The starting design is a 121-residue nanobody modelled against a bacterial carrier domain-containing protein.

Target sequence: MVRMEQIKEQLVFFLQNEIFDSSIRIDPDTDLFETGFDSFSLVKLLVFIEKKYNLRIPEEKLTEDTLRDVNRISELIYAFQKD

Starting design: QVQLVESGGGLVQPGGSLRLSCAASGITSIYNTMGWYRQAPGKQRELVARSFSELLINYADSVKGRFTISRDNDKSTVYLQMNSLKPEDTAVYYCNIVSYDEELGPVVESWGQGTQVTVSS

The two are predicted to dock like this:
């Protein structure tokens, strides 16, 4: 089980280094869709989540609201992280 | 490789409707986004609509309220219902997919050949 704090740190690192340019600062409450999150970003994020946490989030939980920022994404990951 | 086959284009009068379909084959990952772009003569290709899921959809402002994108249950076919068509909607419409390739690890974009939509009296 990965702790909520670690999930947030890992997501921020991924987004900052793999998705967004270094000139754009990503904090856990940064609105990703207002910052330029596109189709490539979304696909990369979901692949990262599956590979990093061995999780597949149900499609009905994937909305602009639940994917808006790292706080919300980390809540999804934490909730689905069960034995 | 993903292959895209479009259908449903044609000639229609202003105020009319058309439904475009795009069937994808060769999808190897559930992680993909499908959508529609259009290109009118002398203009750059522009996004019309794209869908990742029923709850994560983007529309161009010019088509909101008139066009509806949807995907079938197995996620292999995407549709564009176009209502209240205007001459300004005249363009070649292209199906698009952005998908993960499990073997290569890159995100890959693929396009259909396009289908002509003409709105004229």
């Amino acid at each position: 089980m990965v702790r909520m704090e670690q999930i947030k740190e890992q997501l921020v690192f991924f987004l900052q280094n793999e998705i967004f340019d270094s000139s754009i600062r990503i904090d856990p409450d940064t609105d990703l869709f207002e910052t330029g999150f596109d189709s490539f970003s979304l696909v990369k994020l979901l692949v990262f989540i599956e590979k990093k946490y061995n999780l597949r989030i149900p499609e009905e939980k994937l909305t602009e609201d639940t994917l808006r920022d790292v706080n919300r994404i980390s809540e999804l990951i934490y909730a689905f992280q069960k034995d | 490789q993903v292959q895209l086959v479009e259908s449903g284009g044609g000639l229609v009068q202003p105020g009319g409707s058309l439904r475009l379909s795009c069937a994808a084959s060769g999808i190897t990952s559930i992680y993909n986004t499908m959508g529609w772009y259009r290109q009118a003569p002398g203009k750059q290709r522009e996004l019309v609509a794209r869908s990742f899921s029923e709850l994560l959809i983007n529309y161009a402002d010019s088509v909101k309220g008139r066009f509806t994108i949807s995907r079938d249950n197995d996620k292999s076919t995407v549709y564009l219902q176009m209502n209240s068509l205007k001459p300004e909607d005249t363009a070649v419409y292209y199906c698009n997919i952005v998908s993960y390739d499990e073997e290569l690890g890159p995100v890959v974009e693929s396009w259909g050949q396009g289908t002509q939509v003409t709105v004229s009296s």

Numbering runs sequentially along each chain rather than by an antibody scheme. The binder sits on a largely helical surface, with its Tyr31, Phe52 and Leu56 covering the target's Leu42, Leu46, Val47 and Leu62. Its CDR3 lies over target Phe40, Val43 and Val47, while CDR2 also meets an acidic rim of Glu59, Glu60 and Glu64. All structures and outcomes here are computed, and none is confirmed by experiment.

If L56I+S99K goes ahead, the parent sequence, meaning the best design so far, is predicted to remain by far the better binder. Binder Leu56 in CDR2 rests against target Leu42 and Glu64, while Ser99 in CDR3 only grazes Val43. The candidate has no reliable placement, so the effects of altered branching and added charge cannot be separated.

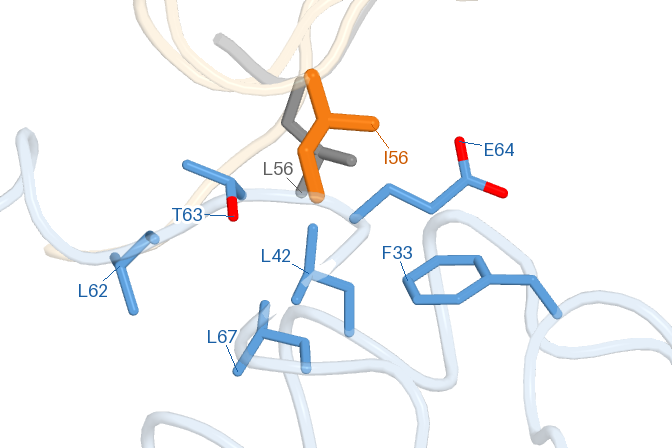
L56I is overlaid on the earlier pose, with the old side chain gray, the new one orange, and target residues including Leu42 and Glu64 blue. Only one of the repeated predictions is pictured each time, with dashes for its possible hydrogen bonds; the text counts only contacts that most of the models share.

The predicted binding call for T33E+S53P is a large loss. Binder Thr33 in CDR1 touches target Ser39, and Ser53 in CDR2 meets Glu59 and hydrogen-bonds to the Leu62 backbone. No dependable pose emerges. Glutamate may crowd its site, or proline, which cannot donate that bond, may distort the loop.

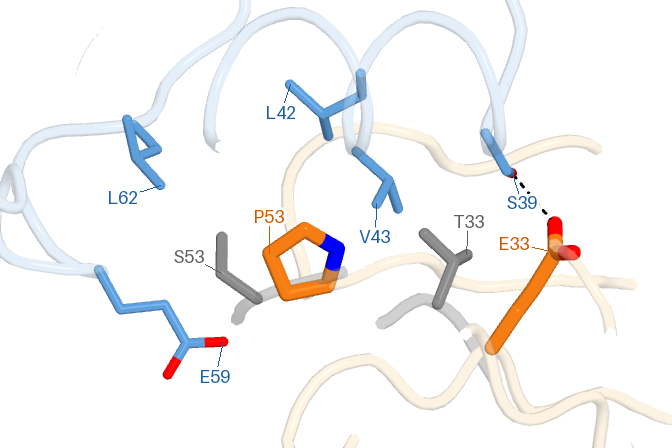
T33E and S53P appear with target Ser39, Glu59 and Leu62.

For I57T, predicted affinity improves over the parent sequence. Neither isoleucine nor the smaller, more polar threonine keeps steady contact with the target from this CDR2 position, so the contacts do not explain the gain. The edit is carried forward.

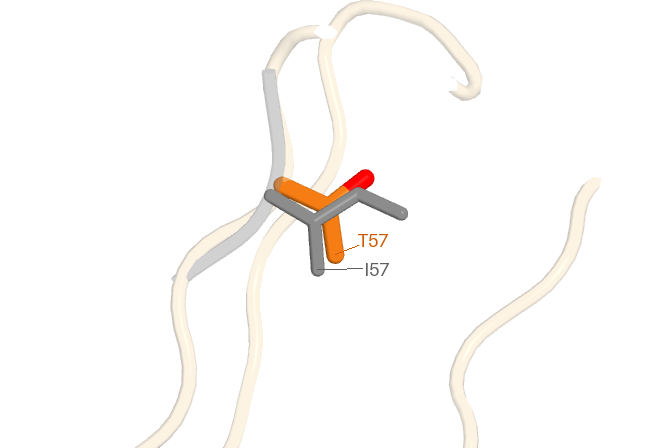
I57T is shown with no target residue near enough to draw.

Relative to the new parent sequence, L56A makes a far poorer predicted binder. Binder Leu56 spans target Leu42, Thr63 and Glu64, and with alanine no trustworthy pose forms. A lone methyl group probably cannot fill the space that leucine occupies.

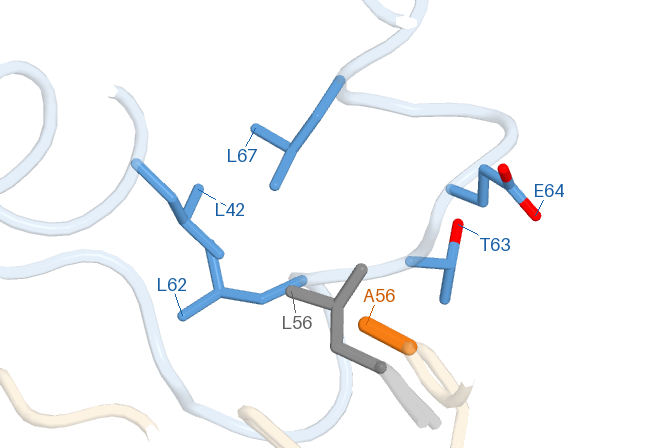
L56A appears with target Leu42, Thr63 and Glu64.

If S53G goes ahead, the parent sequence is expected to bind much better than the candidate. Glycine removes the binder side chain that meets target Glu59, and the placement becomes uncertain. Lost contact or extra flexibility in CDR2 could be responsible.

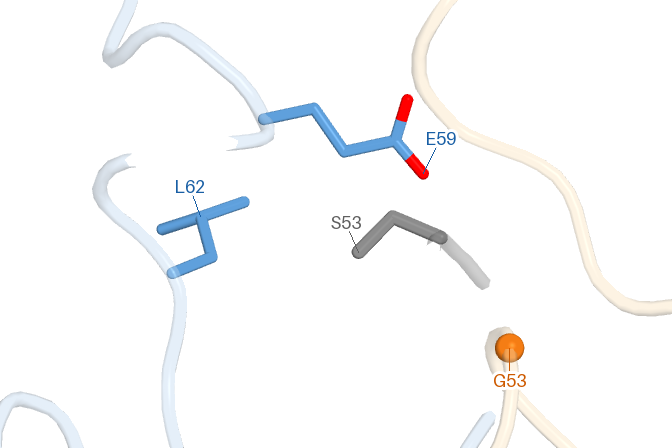
S53G is shown beside target Glu59 and Leu62.

The computed binding call for L56Y+E109S is a large loss. A bulky ring replaces binder Leu56 beside target Leu42, and serine shortens the CDR3 side chain that lies against target Phe40. The candidate settles into no convincing pose, and either edit could be the cause.

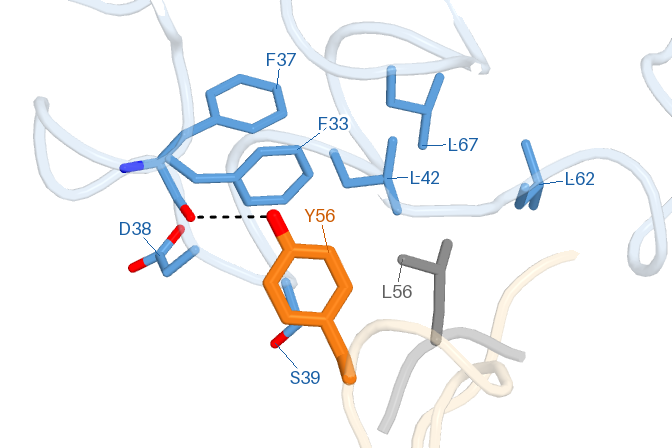
L56Y appears among target Phe33, Phe37, Leu42 and Leu62.

With F52Q, modelled affinity falls far below that of the parent sequence. Binder Phe52 in CDR2 nestles among target Leu42, Leu46 and Leu62. Glutamine keeps the first two contacts but loses Leu62, and its polar amide is probably a poor match for this hydrophobic cluster.

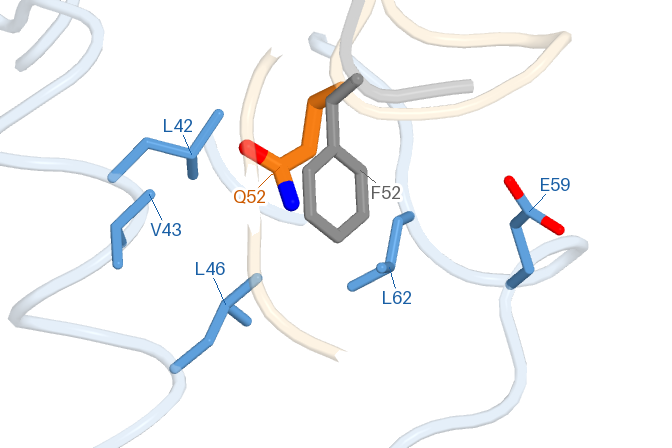
F52Q is shown with target Leu42, Leu46 and Leu62.

Relative to the parent sequence, N32I yields a much weaker predicted binder. Binder Asn32 in CDR1 brushes target Val43, whereas isoleucine makes no lasting contact. Elsewhere, binder Arg50 gains target Asp38 and Val98 gains Val43, but Ser53 leaves Glu59. These shifts do not readily explain so large a loss, though asparagine may help shape the loop.

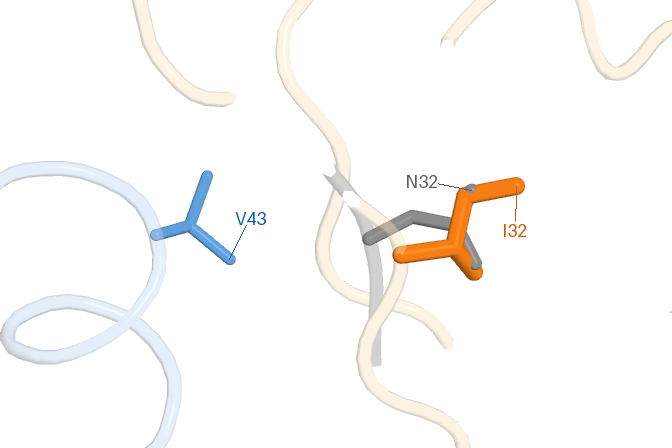
N32I appears beside target Val43.

If L55Y+Y100H goes ahead, the parent sequence is predicted to be outperformed. In CDR2, binder Tyr55 keeps leucine's contact with target Glu60 but gives up Thr63. In CDR3, His100 stays on target Val47 without tyrosine's hydrogen bond to Lys51. Binder Val98 picks up Val43 and Leu104 reaches Val47 and Glu50, while framework Lys75 loses its salt bridge to Glu59. The added packing may outweigh the lost polar bonds, though neither edit can be credited alone. Both are carried forward.

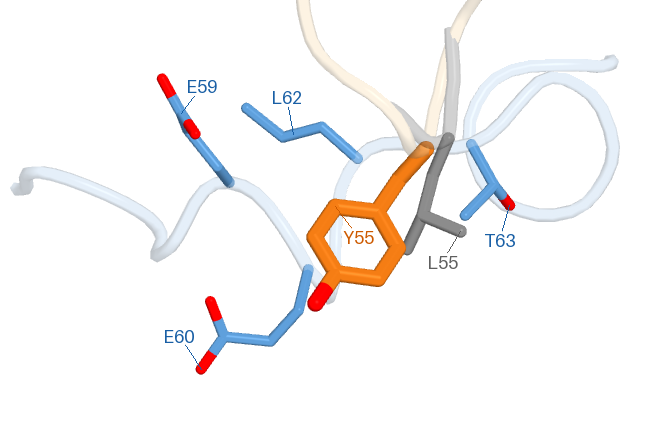
L55Y is shown with target Glu59, Glu60 and Thr63.

The predicted binding call for V98F is essentially no change. In CDR3, phenylalanine keeps valine's contacts with target Ser39 and Phe40 but drops Val43, and binder Glu109 leaves Phe40. In exchange, binder Arg50 and Asn58 hydrogen-bond to target Ser39 and Glu64, respectively, and the Lys75 salt bridge returns. The changes appear to cancel, and Val98 stays.

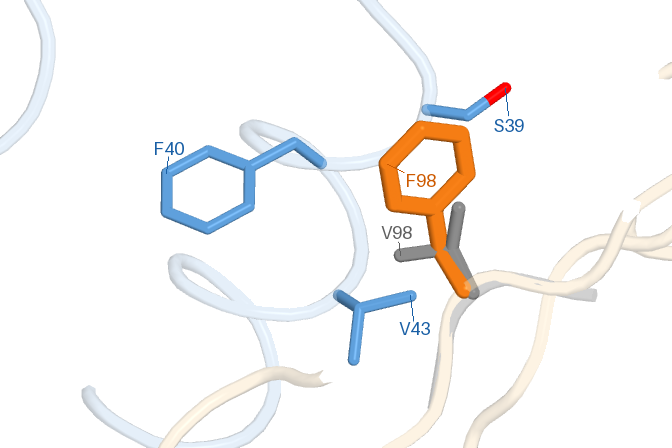
V98F appears with target Ser39, Phe40 and Val43.

With E103S, computed affinity stays about level with the parent sequence. Binder Glu103 in CDR3 only skims target Lys51, and serine has no consistent partner, suggesting that this charge contributes little. The edit is not kept.

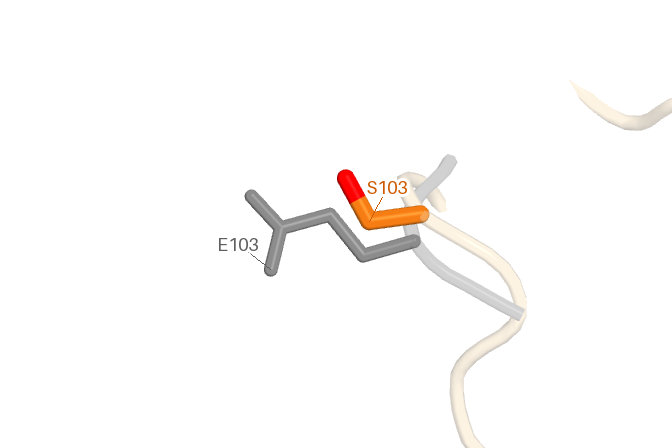
E103S is shown with no target residue within drawing range.

Relative to the parent sequence, F52L+L56I makes a poorer predicted binder. Binder Leu52 holds target Leu42 and Leu46 but misses Leu62, while Ile56 trades Leu42 and Glu64 for Phe33 and Leu62. Binder Tyr31 loses Val47. New hydrogen bonds link binder Thr33 to target Ser39, and Tyr31 and Ser53 to the target backbone, but they apparently cannot make up for the disturbed packing.

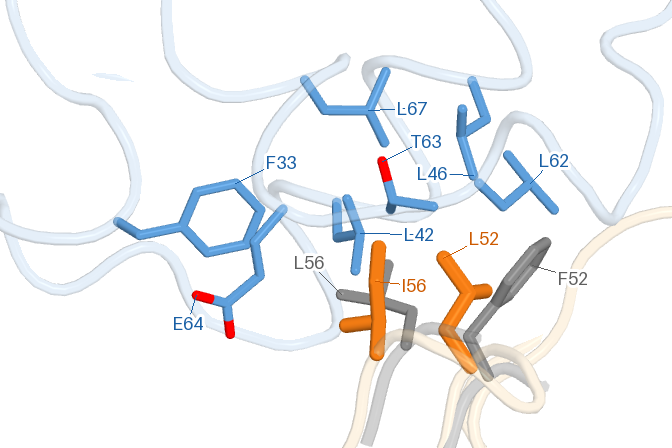
F52L and L56I appear with target Phe33, Leu42, Leu46 and Leu62.

If F52S goes ahead, the parent sequence is expected to remain much the stronger binder. Of the three target leucines that phenylalanine contacts, serine only grazes Leu42. Binder Leu56 also slips from Leu42 toward Phe33, and Leu104 leaves Val47. Despite a few new contacts nearby, the leucine cluster is probably left poorly covered.

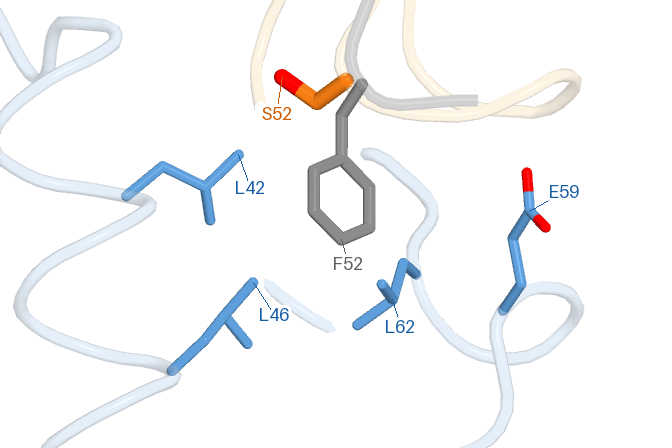
F52S is shown with target Leu42, Leu46 and Leu62.

The modelled binding call for I30Y+Y55L is a loss. In CDR1, binder Tyr30 lies against target Arg56 as isoleucine does, and restored Leu55 adds Thr63 to its Glu60 contact. Binder Phe52 gains Glu59, Leu56 gains Leu62, and the Lys75 salt bridge re-forms. These added contacts leave the decline unexplained.

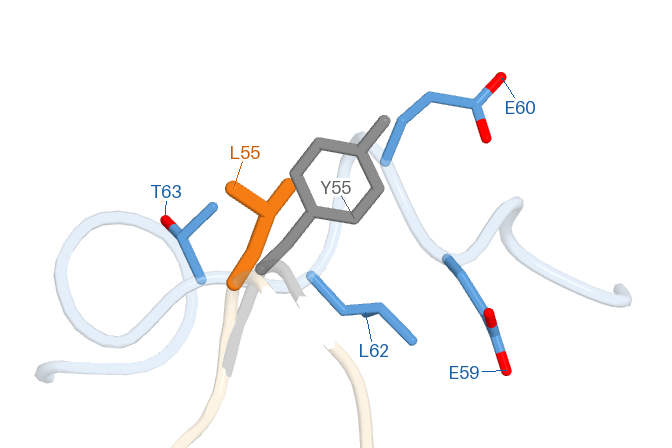
Y55L appears with target Glu59, Glu60 and Thr63.

For T33V+H100Y, predicted affinity rises above that of the parent sequence. Binder Val33 keeps target Ser39 and adds Leu42, plausibly because a methyl suits that leucine better than threonine's hydroxyl does. Restored Tyr100 contacts target Lys51 as well as Val47. Binder Tyr55 gains Glu59, while Val98 releases Val43 and Leu104 releases Val47 and Glu50. The gain belongs to the pair, and both edits are carried forward.

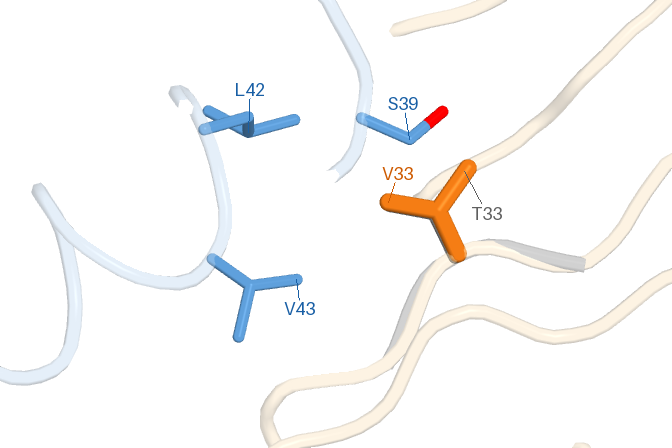
T33V is shown with target Ser39, Leu42 and Val43.

Relative to this parent sequence, S53Q gives a far poorer predicted binder. Glutamine touches target Glu59 just as serine does, so the contacts offer no explanation. Since glycine also fares badly, this part of CDR2 may need a side chain that is present but small.

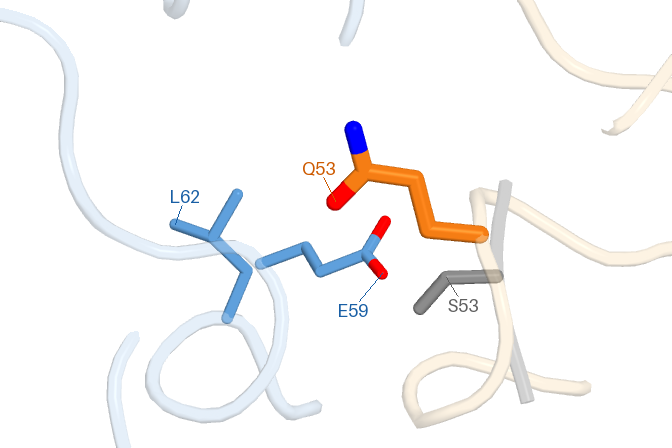
S53Q appears beside target Glu59 and Leu62.

If N32Q+Y55G goes ahead, the parent sequence is predicted to bind far better. Binder Gln32 loses asparagine's light touch on target Val43. Gly55 gives up the ring's contacts with target Glu59 and Glu60 and forms a backbone-to-backbone hydrogen bond with Glu64, while binder Val98 regains Val43. Either edit may alter the shape of its loop.

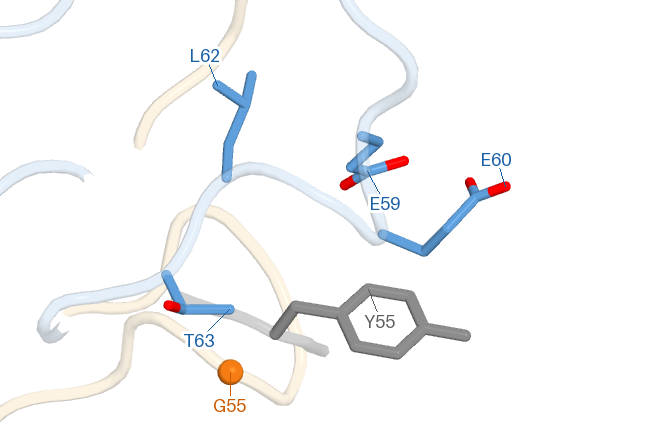
Y55G is shown with target Glu59, Glu60 and Thr63.

The computed binding call for F52L+Y55A is a large loss. Binder Leu52 keeps target Leu46 and Leu62 but loses Leu42, and Ala55 meets Thr63 instead of the two glutamates. Binder Tyr31 and Ser53 gain hydrogen bonds to the target backbone, while Tyr31 loses its bond to Glu50. Removing both rings probably leaves CDR2 too little surface to pack with.

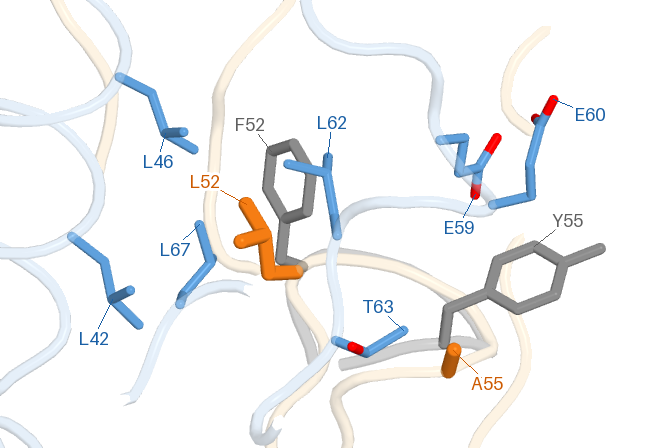
F52L and Y55A appear with target Leu42, Leu46, Glu60, Leu62 and Thr63.

The best design overall carries T33V+L55Y+I57T, with position 100 back at its original tyrosine. It is confidently placed on the target and is predicted to bind far better than the starting design.

Final design: QVQLVESGGGLVQPGGSLRLSCAASGITSIYNVMGWYRQAPGKQRELVARSFSEYLTNYADSVKGRFTISRDNDKSTVYLQMNSLKPEDTAVYYCNIVSYDEELGPVVESWGQGTQVTVSS

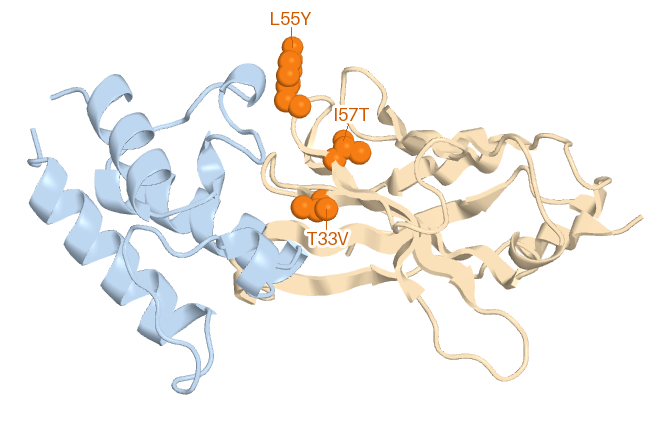
The final complex shows the target in pale blue and the binder in pale orange, with the side chains changed by T33V+L55Y+I57T as orange spheres.

The predictions favor a binder that covers the target's Leu42, Leu46 and Leu62 with well-fitted hydrophobic side chains. Aromatic Phe52 reaches all three, while Leu56 and Val33 both contact Leu42. Around this core, binder Tyr31 packs on target Leu46 and Val47 and hydrogen-bonds to Glu50, and Val98, Tyr100 and Val107 cover the stretch from target Ser39 to Lys51. At the acidic rim, the predictions favor a small serine at binder position 53 and tyrosine at 55, although Tyr55, like Val33, is supported only by paired edits. They also favor binder Asn32 and Thr57, despite little or no direct contact. They disfavor shrinking Phe52 or Leu56, making position 52 polar, or replacing Ser53, and extra hydrogen bonds do not rescue the candidates that lose Phe52.